Scientist: This site on TusC, a sulfurtransferase complex subunit from Rheinheimera, mixes aromatic and aliphatic side chains with serines and loop backbone. How can an 89-residue minibinder cover the greasy parts while satisfying the polar ones?

Target: MRRAVIIQQHSAWSSSAAREAQDLALALAAAEHQVTLLYRGASVTQLLPLAQPLILKDFTVTQKLFALYDIEQVAVCQQAMAEFQLSANRLRLTVDVLDEPAQRALLDLADFVVVI

Starting binder: SPKNILRKTYTRDDYRVKIYSNEEGMVTILLLDIEGLDEDDKDINLPLIIALDFYLSSSKSEIKKTIDKLAKYVDDEDIIDDIKEEYLN

Backbone model:
């Protein structure tokens, strides 16, 4: 059993990166990895409620699959949450809010890290 | 992680545009729905219409493409013109 951390940096509308990160997370979990998704920077906006939910329906449906695939952890950068004025209890997913030392500890324990 | 700093806010009757940038030269633009905004505790997790980001180092063609995506949702041409003047000139 290997620990994988996928770090995301971009919004869902900017490129295919956010979609690819979600697909990779599910693929690694299906291959019996312990997967953590770590949202940094602008990627925390991927978790906001949407005014027009049909625009990104496939993207948000994939996020609902995280629990089904036993994604180990969904974590967000505390600084990014503060910078974009987001509260964890108003996001579409339950997340762990990690400060810089907690993020470093997470990454130190990972067998591999992918930055998307 | 590079720190994202709020640079500009535009507010209209039913939406808000927030523009951030960081030390890597990434610009992030949030378009937020504020229709029915509760005055008591608002700005936290407003519903998102669209969120866009680009690097200042990207080609002008790619930056314009990103701003044109925003223009499909923002009906005030003065806002779009200001953003284009800032990032395409």
């Amino acid at each position: 059993m290997r620990r994988a951390v996928i770090i995301q940096q971009h919004s869902a509308w900017s490129s295919s990166a956010a979609r690819e990160a979600q697909d990779l997370a599910l693929a690694l979990a299906a291959a019996e990895h312990q997967v953590t998704l770590l949202y940094r920077g602008a990627s925390v906006t991927q978790l906001l409620p949407l005014a027009q939910p049909l625009i990104l329906k496939d993207f948000t449906v994939t996020q609902k699959l995280f629990a089904l695939y036993d994604i180990e952890q969904v974590a967000v950068c505390q600084q990014a949450m503060a910078e974009f004025q987001l509260s964890a209890n108003r996001l579409r997913l339950t997340v762990d809010v990690l400060d810089e030392p907690a993020q470093r500890a997470l990454l130190d324990l990972a067998d591999f890290v992918v930055v998307i | 992680s590079p720190k994202n700093i709020l640079r500009k806010t535009y507010t209209r009757d039913d939406y808000r545009v927030k523009i951030y940038s960081n030390e890597e030269g990434m610009v992030t633009i949030l378009l937020l729905d504020i229709e029915g905004l509760d005055e008591d505790d608002k700005d936290i997790n407003l519903p998102l219409i669209i969120a866009l980001d680009f690097y200042l180092s990207s080609s002008k063609s790619e930056i314009k493409k990103t701003i044109d995506k925003l223009a499909k949702y923002v009906d005030d041409e003065d806002i779009i013109d200001d953003i284009k003047e800032e990032y395409l000139n």

Colleague: We can compare swaps, bearing in mind that every structure and outcome is computed, not measured. The baseline is always the best design so far.

Scientist: Categorise L30A+N45L. Binder Leu30 rests on target Thr45, while binder Asn45 touches target Leu48 and Leu86 and hydrogen-bonds to the Ser87 and Arg90 backbone.

Colleague: Predicted to be strongly affinity-reducing. No reliable pose emerges. Alanine offers less packing and leucine's side chain cannot hydrogen-bond, so either could be responsible.

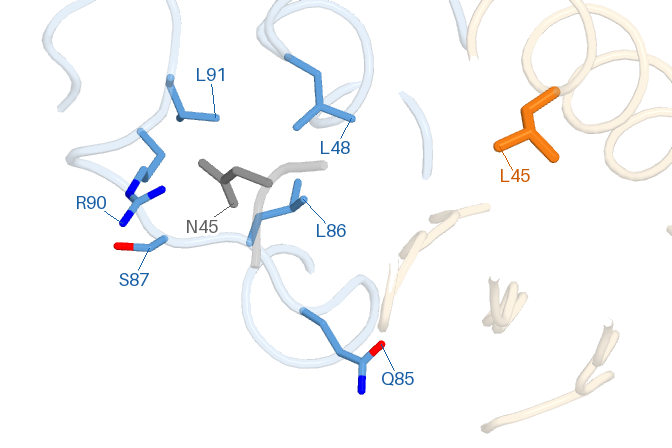
N45L overlaid on the earlier pose near target Ser87 and Arg90, with the old side chain gray, the new orange and the target blue. Dashes in these pictures mark polar contacts in a single prediction; the text counts only contacts that most of the models share.

Scientist: Is N45Q+L48A+D53G an improvement? Besides Asn45, it replaces binder Leu48, against target Trp13, Leu48 and Leu50, and binder Asp53, hydrogen-bonded to target His10, Ser11 and Ser14.

Colleague: No, a predicted regression. The pose moves: Gln45 keeps only target Arg90, Ala48 only target Leu48, and Gly53 makes glancing contacts. Weakening three anchors probably adds up.

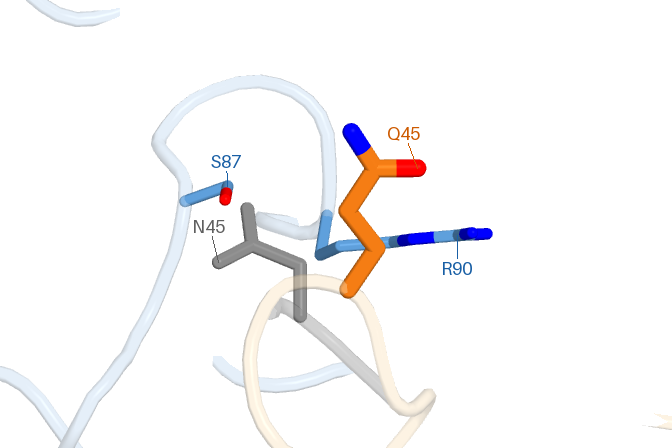
N45Q near target Ser87 and Arg90, with the old binder overlaid on the new pose.

Scientist: Does T28E+N45D help or harm? Binder Thr28 lies against target Ala42 and Phe84, and Asn45 holds the Ser87 loop.

Colleague: Neither, by prediction, so the baseline stays. Glu28 keeps both contacts, and Asp45 hydrogen-bonds to target Gln85 and Ser87. A short polar side chain seems to suit that loop.

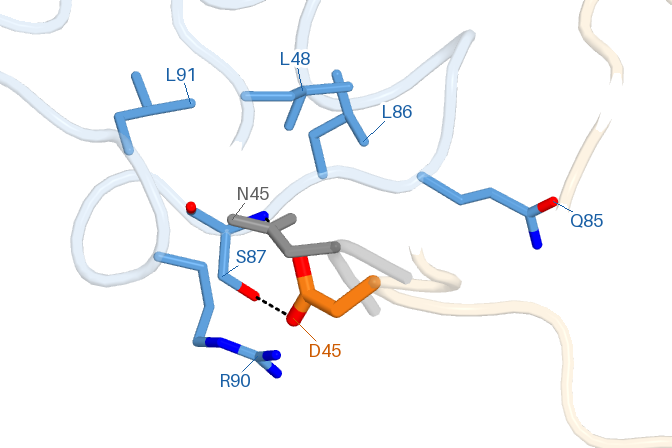
N45D beside target Gln85, Ser87 and Arg90.

Scientist: Is L46P+D78E neutral? Binder Leu46 grazes target Leu48, and binder Asp78 has no lasting contact.

Colleague: No, it is predicted to be beneficial and becomes the baseline. Neither new residue steadily touches the target, though binder Ile44 now meets target Arg90. Proline may stiffen the loop, but the contacts explain little.

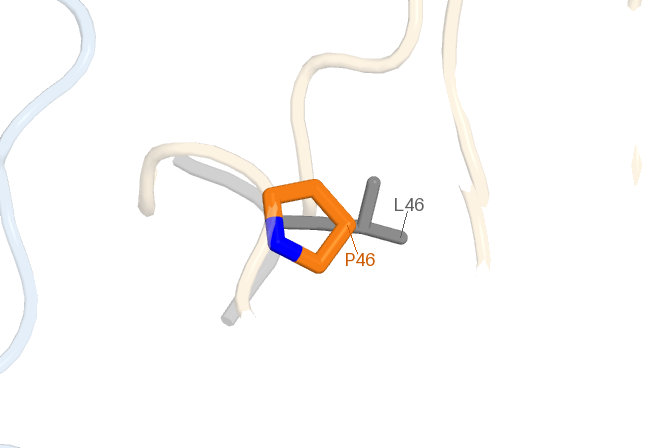
L46P, with no target residue close enough to draw.

Scientist: Would binding stay the same with M26V+I50W+D53N? Binder Met26 brushes target Gln9, His10 and Ala42, binder Ile50 lies on target Trp13, and Asp53 bonds to the serines.

Colleague: No, it is expected to decrease. Val26 makes no steady contact, and Trp50 adds target Ile55. Asn53 bonds to target His10 and both serines but loses the Ser11 backbone. Charge or bulk could matter.

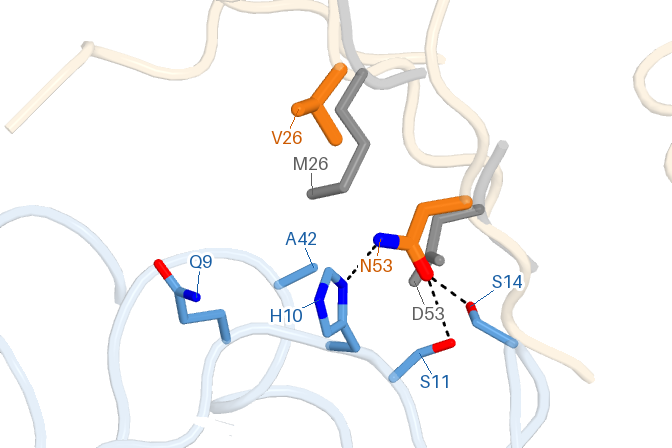
D53N and M26V near target His10, Ser11 and Ser14.

Scientist: How would you categorise I50V+A51M? Binder Ile50 and Ala51 both touch target Trp13, and Ala51's backbone bonds to target Ser11.

Colleague: Affinity-reducing, in the prediction. Val50 scarcely reaches Trp13, Met51 loses the backbone bond, and Asp53 loses bonds too. Methionine may crowd this strand.

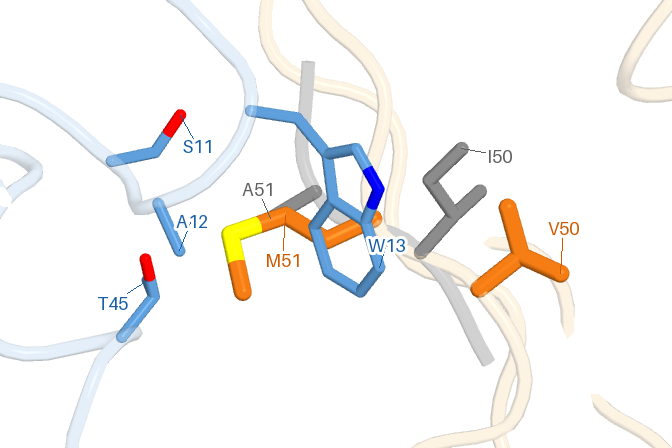
A51M and I50V beside target Ser11 and Trp13.

Scientist: Does N4F+D33I improve binding? Binder Asn4 hydrogen-bonds to target Glu83 and touches Phe84, while binder Asp33 meets target Ala51.

Colleague: No, the model gives a regression. Ile33 keeps its contact. Phe4 adds target Gly41 but gives up the side-chain bond to Glu83, possibly a poor trade.

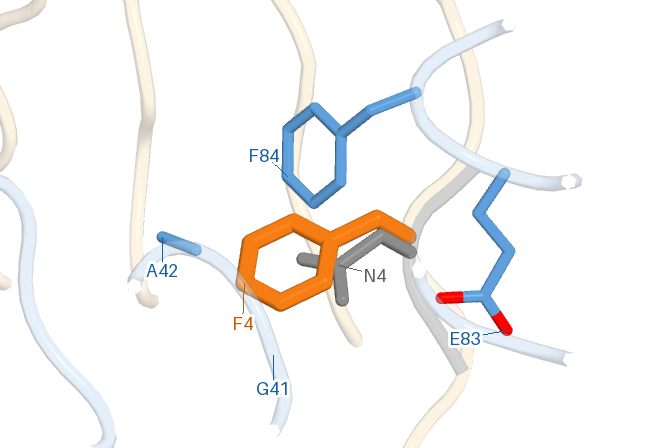
N4F near target Gly41, Glu83 and Phe84.

Scientist: Tell me plainly whether Y20F helps or harms. Binder Tyr20 rests on target Phe84 and hydrogen-bonds to its backbone and to Gln85.

Colleague: It is predicted to help, and is carried forward. Phe20 keeps the Phe84 packing without either bond. Perhaps those bonds never repay the cost of stripping water from the hydroxyl.

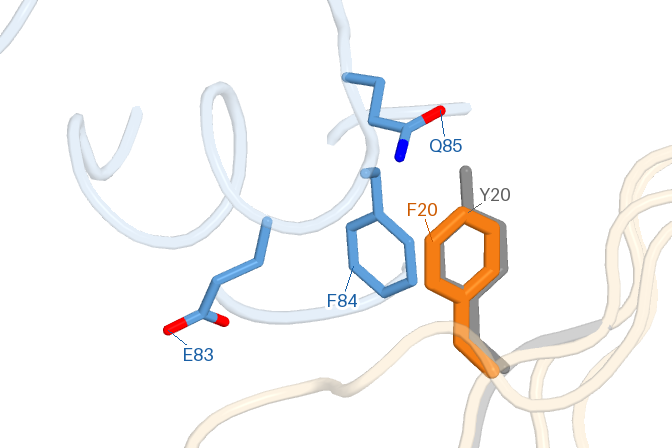
Y20F beside target Glu83, Phe84 and Gln85.

Scientist: Is D33P+A51G a neutral change? Binder Asp33 touches target Ala51, and the binder's own Ala51 now touches target Trp13 and Thr45.

Colleague: No, it is computed to be detrimental. Pro33 loses contact, and Gly51 retains only the backbone bond to target Ser11. The missing methyl may matter, or both swaps may unsettle their strands.

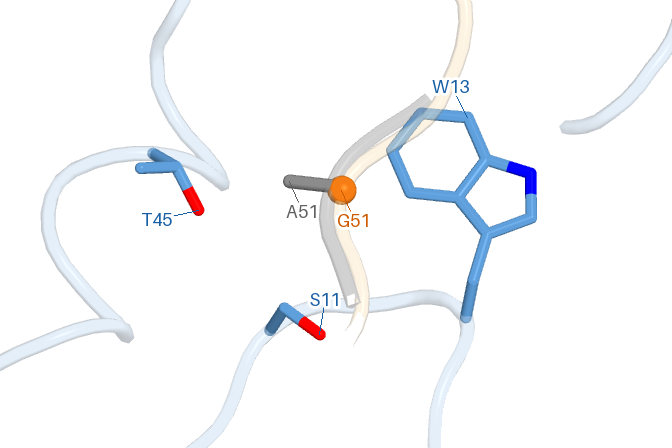
A51G near target Ser11, Trp13 and Thr45.

Scientist: Would I49A+L52F leave binding unchanged? Binder Ile49 skims target Trp13 and Ala51, and binder Leu52 sits against Trp13.

Colleague: No, predicted binding falls sharply. Phe52 still meets Trp13, and Ala49 bonds to the backbone of target Pro49 and Ala51, but binder Asn45 loses target Leu86 and its Ser87 bond. The strand may have slipped.

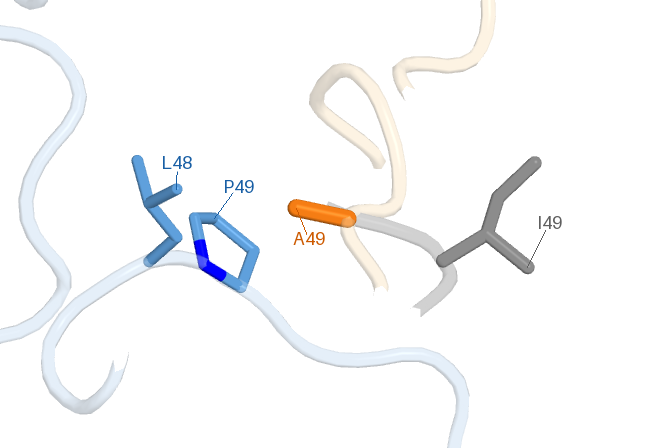
I49A near target Leu48 and Pro49, with the old binder overlaid on the new pose.

Scientist: Categorise P47G. Binder Pro47 leans on target Ala51.

Colleague: Affinity-neutral by prediction, and not kept. Gly47 only brushes target Pro49 and Ala51, suggesting that the proline contributes little.

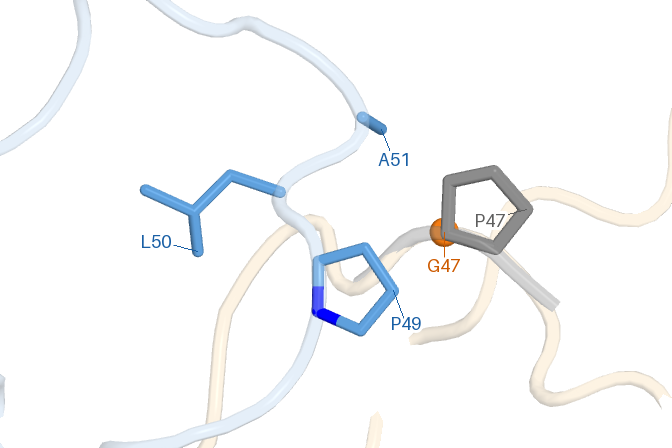
P47G beside target Pro49, Leu50 and Ala51.

Scientist: Is M26E+I44V+L56E an improvement? Binder Met26 grazes target Gln9 and His10, binder Ile44's backbone bonds to target Arg90, and binder Leu56 has no steady partner.

Colleague: Yes, a predicted improvement, and the new baseline. Val44 sits against Arg90, and binder Phe20 gains target Glu83. Neither glutamate makes lasting contact, and no swap can be credited alone.

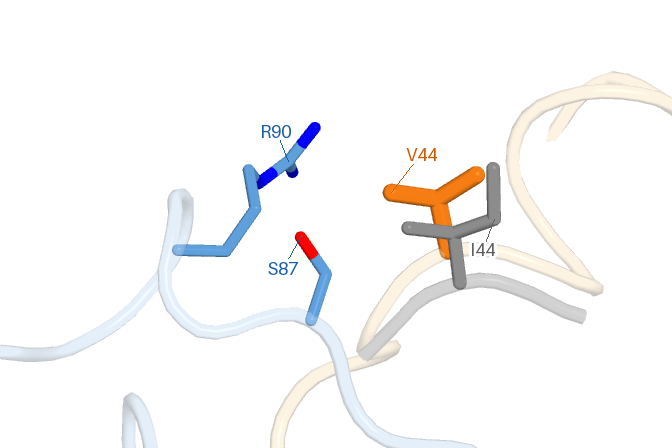
I44V near target Ser87 and Arg90.

Scientist: Does L30W+P47E+L48F help or harm? Binder Leu30 skims target Thr45, Phe84 and Leu86, and Pro47 meets target Ala51. Binder Leu48 nestles among target Trp13, Thr45, Leu48 and Leu50, with backbone bonds to Pro49 and Ala51.

Colleague: It is predicted to harm greatly. Trp30 packs more and Glu47 keeps its contact, but Phe48 holds only target Leu48 and the Ala51 bond. The rings may be too bulky here.

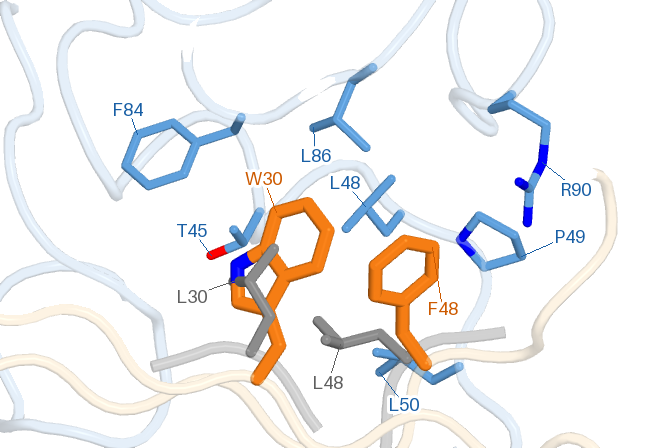
L48F and L30W among target Thr45, Leu48, Leu50 and Phe84.

Scientist: Is F20Y+V44I neutral? Binder Phe20 spans target Glu83, Phe84 and Gln85, and Val44 touches target Arg90.

Colleague: No, detrimental in the model. Tyr20 regains the Gln85 bond but loses Glu83, and Ile44 hardly reaches Arg90. That fits the earlier preference for phenylalanine.

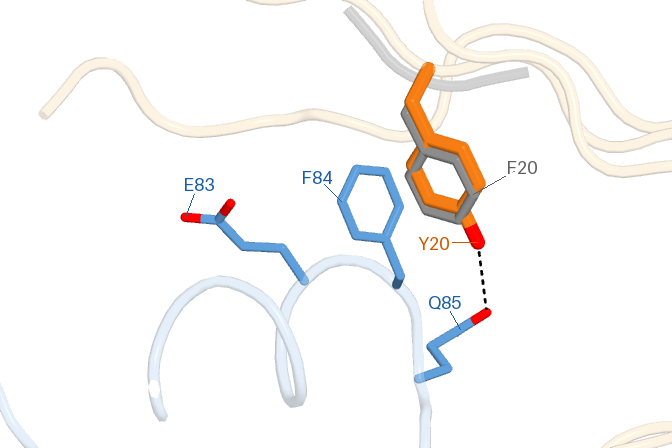
F20Y beside target Glu83, Phe84 and Gln85.

Scientist: Would binding hold with I50V+D53H? Binder Ile50 touches target Trp13, and Asp53 bonds to target His10, Ser11 and Ser14.

Colleague: No, a large decrease is predicted. Val50 keeps Trp13, but His53 merely touches Ser14, and binder Leu52 and Lys69 lose Trp13. Histidine probably cannot replace the compact carboxylate's bonding network.

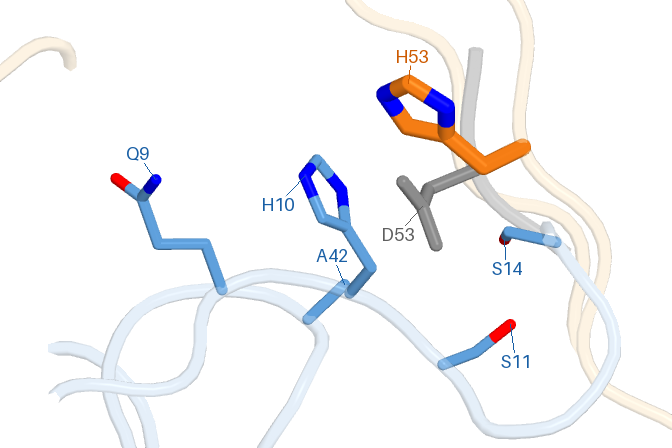
D53H near target His10, Ser11 and Ser14.

Scientist: Categorise L6M+I50V. Binder Leu6 brushes target Gln85, and Ile50 rests on target Trp13.

Colleague: Predicted to be affinity-reducing. Both contacts persist, but binder Asp53 loses target His10, and binder Ala51 loses target Thr45. Valine may support the strand less well, though it never appears alone.

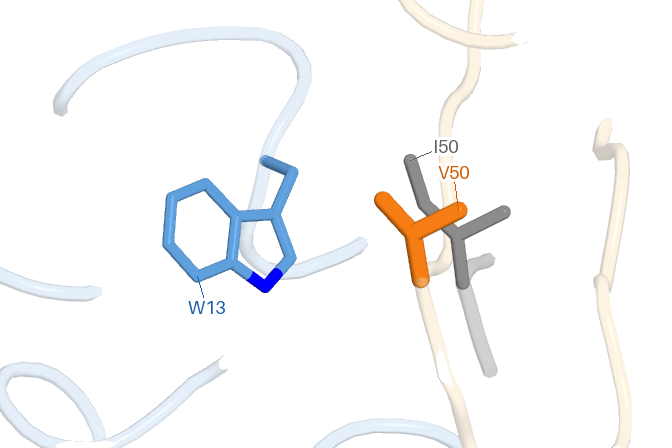
I50V beside target Trp13.

Scientist: Which design comes out best?

Colleague: The one carrying Y20F+M26E+I44V+L46P+L56E+D78E, with a confidently modelled interface and far better predicted binding than the start.

Final binder: SPKNILRKTYTRDDYRVKIFSNEEGEVTILLLDIEGLDEDDKDVNPPLIIALDFYESSSKSEIKKTIDKLAKYVDDEEIIDDIKEEYLN

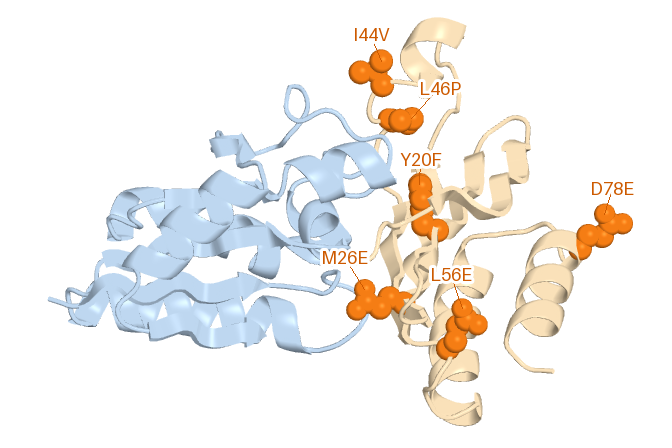
The final complex, with the target pale blue, the binder pale orange and the changed side chains as orange spheres.

Scientist: What does this target want from a binder?

Colleague: The predictions favor aliphatic binder residues around target Trp13: Leu48, Ile50, Ala51 and Leu52. They favor compact polar anchors, with Asp53 at target Ser11 and Ser14, Asn or Asp at 45 by the Ser87 loop, and Asn4 at Glu83. Against target Phe84, binder position 20 does better as phenylalanine than tyrosine, while position 47 tolerates glycine. The predictions discourage stripping those polar anchors, or either enlarging or trimming the side chains around Trp13, although most of that evidence comes from combined swaps.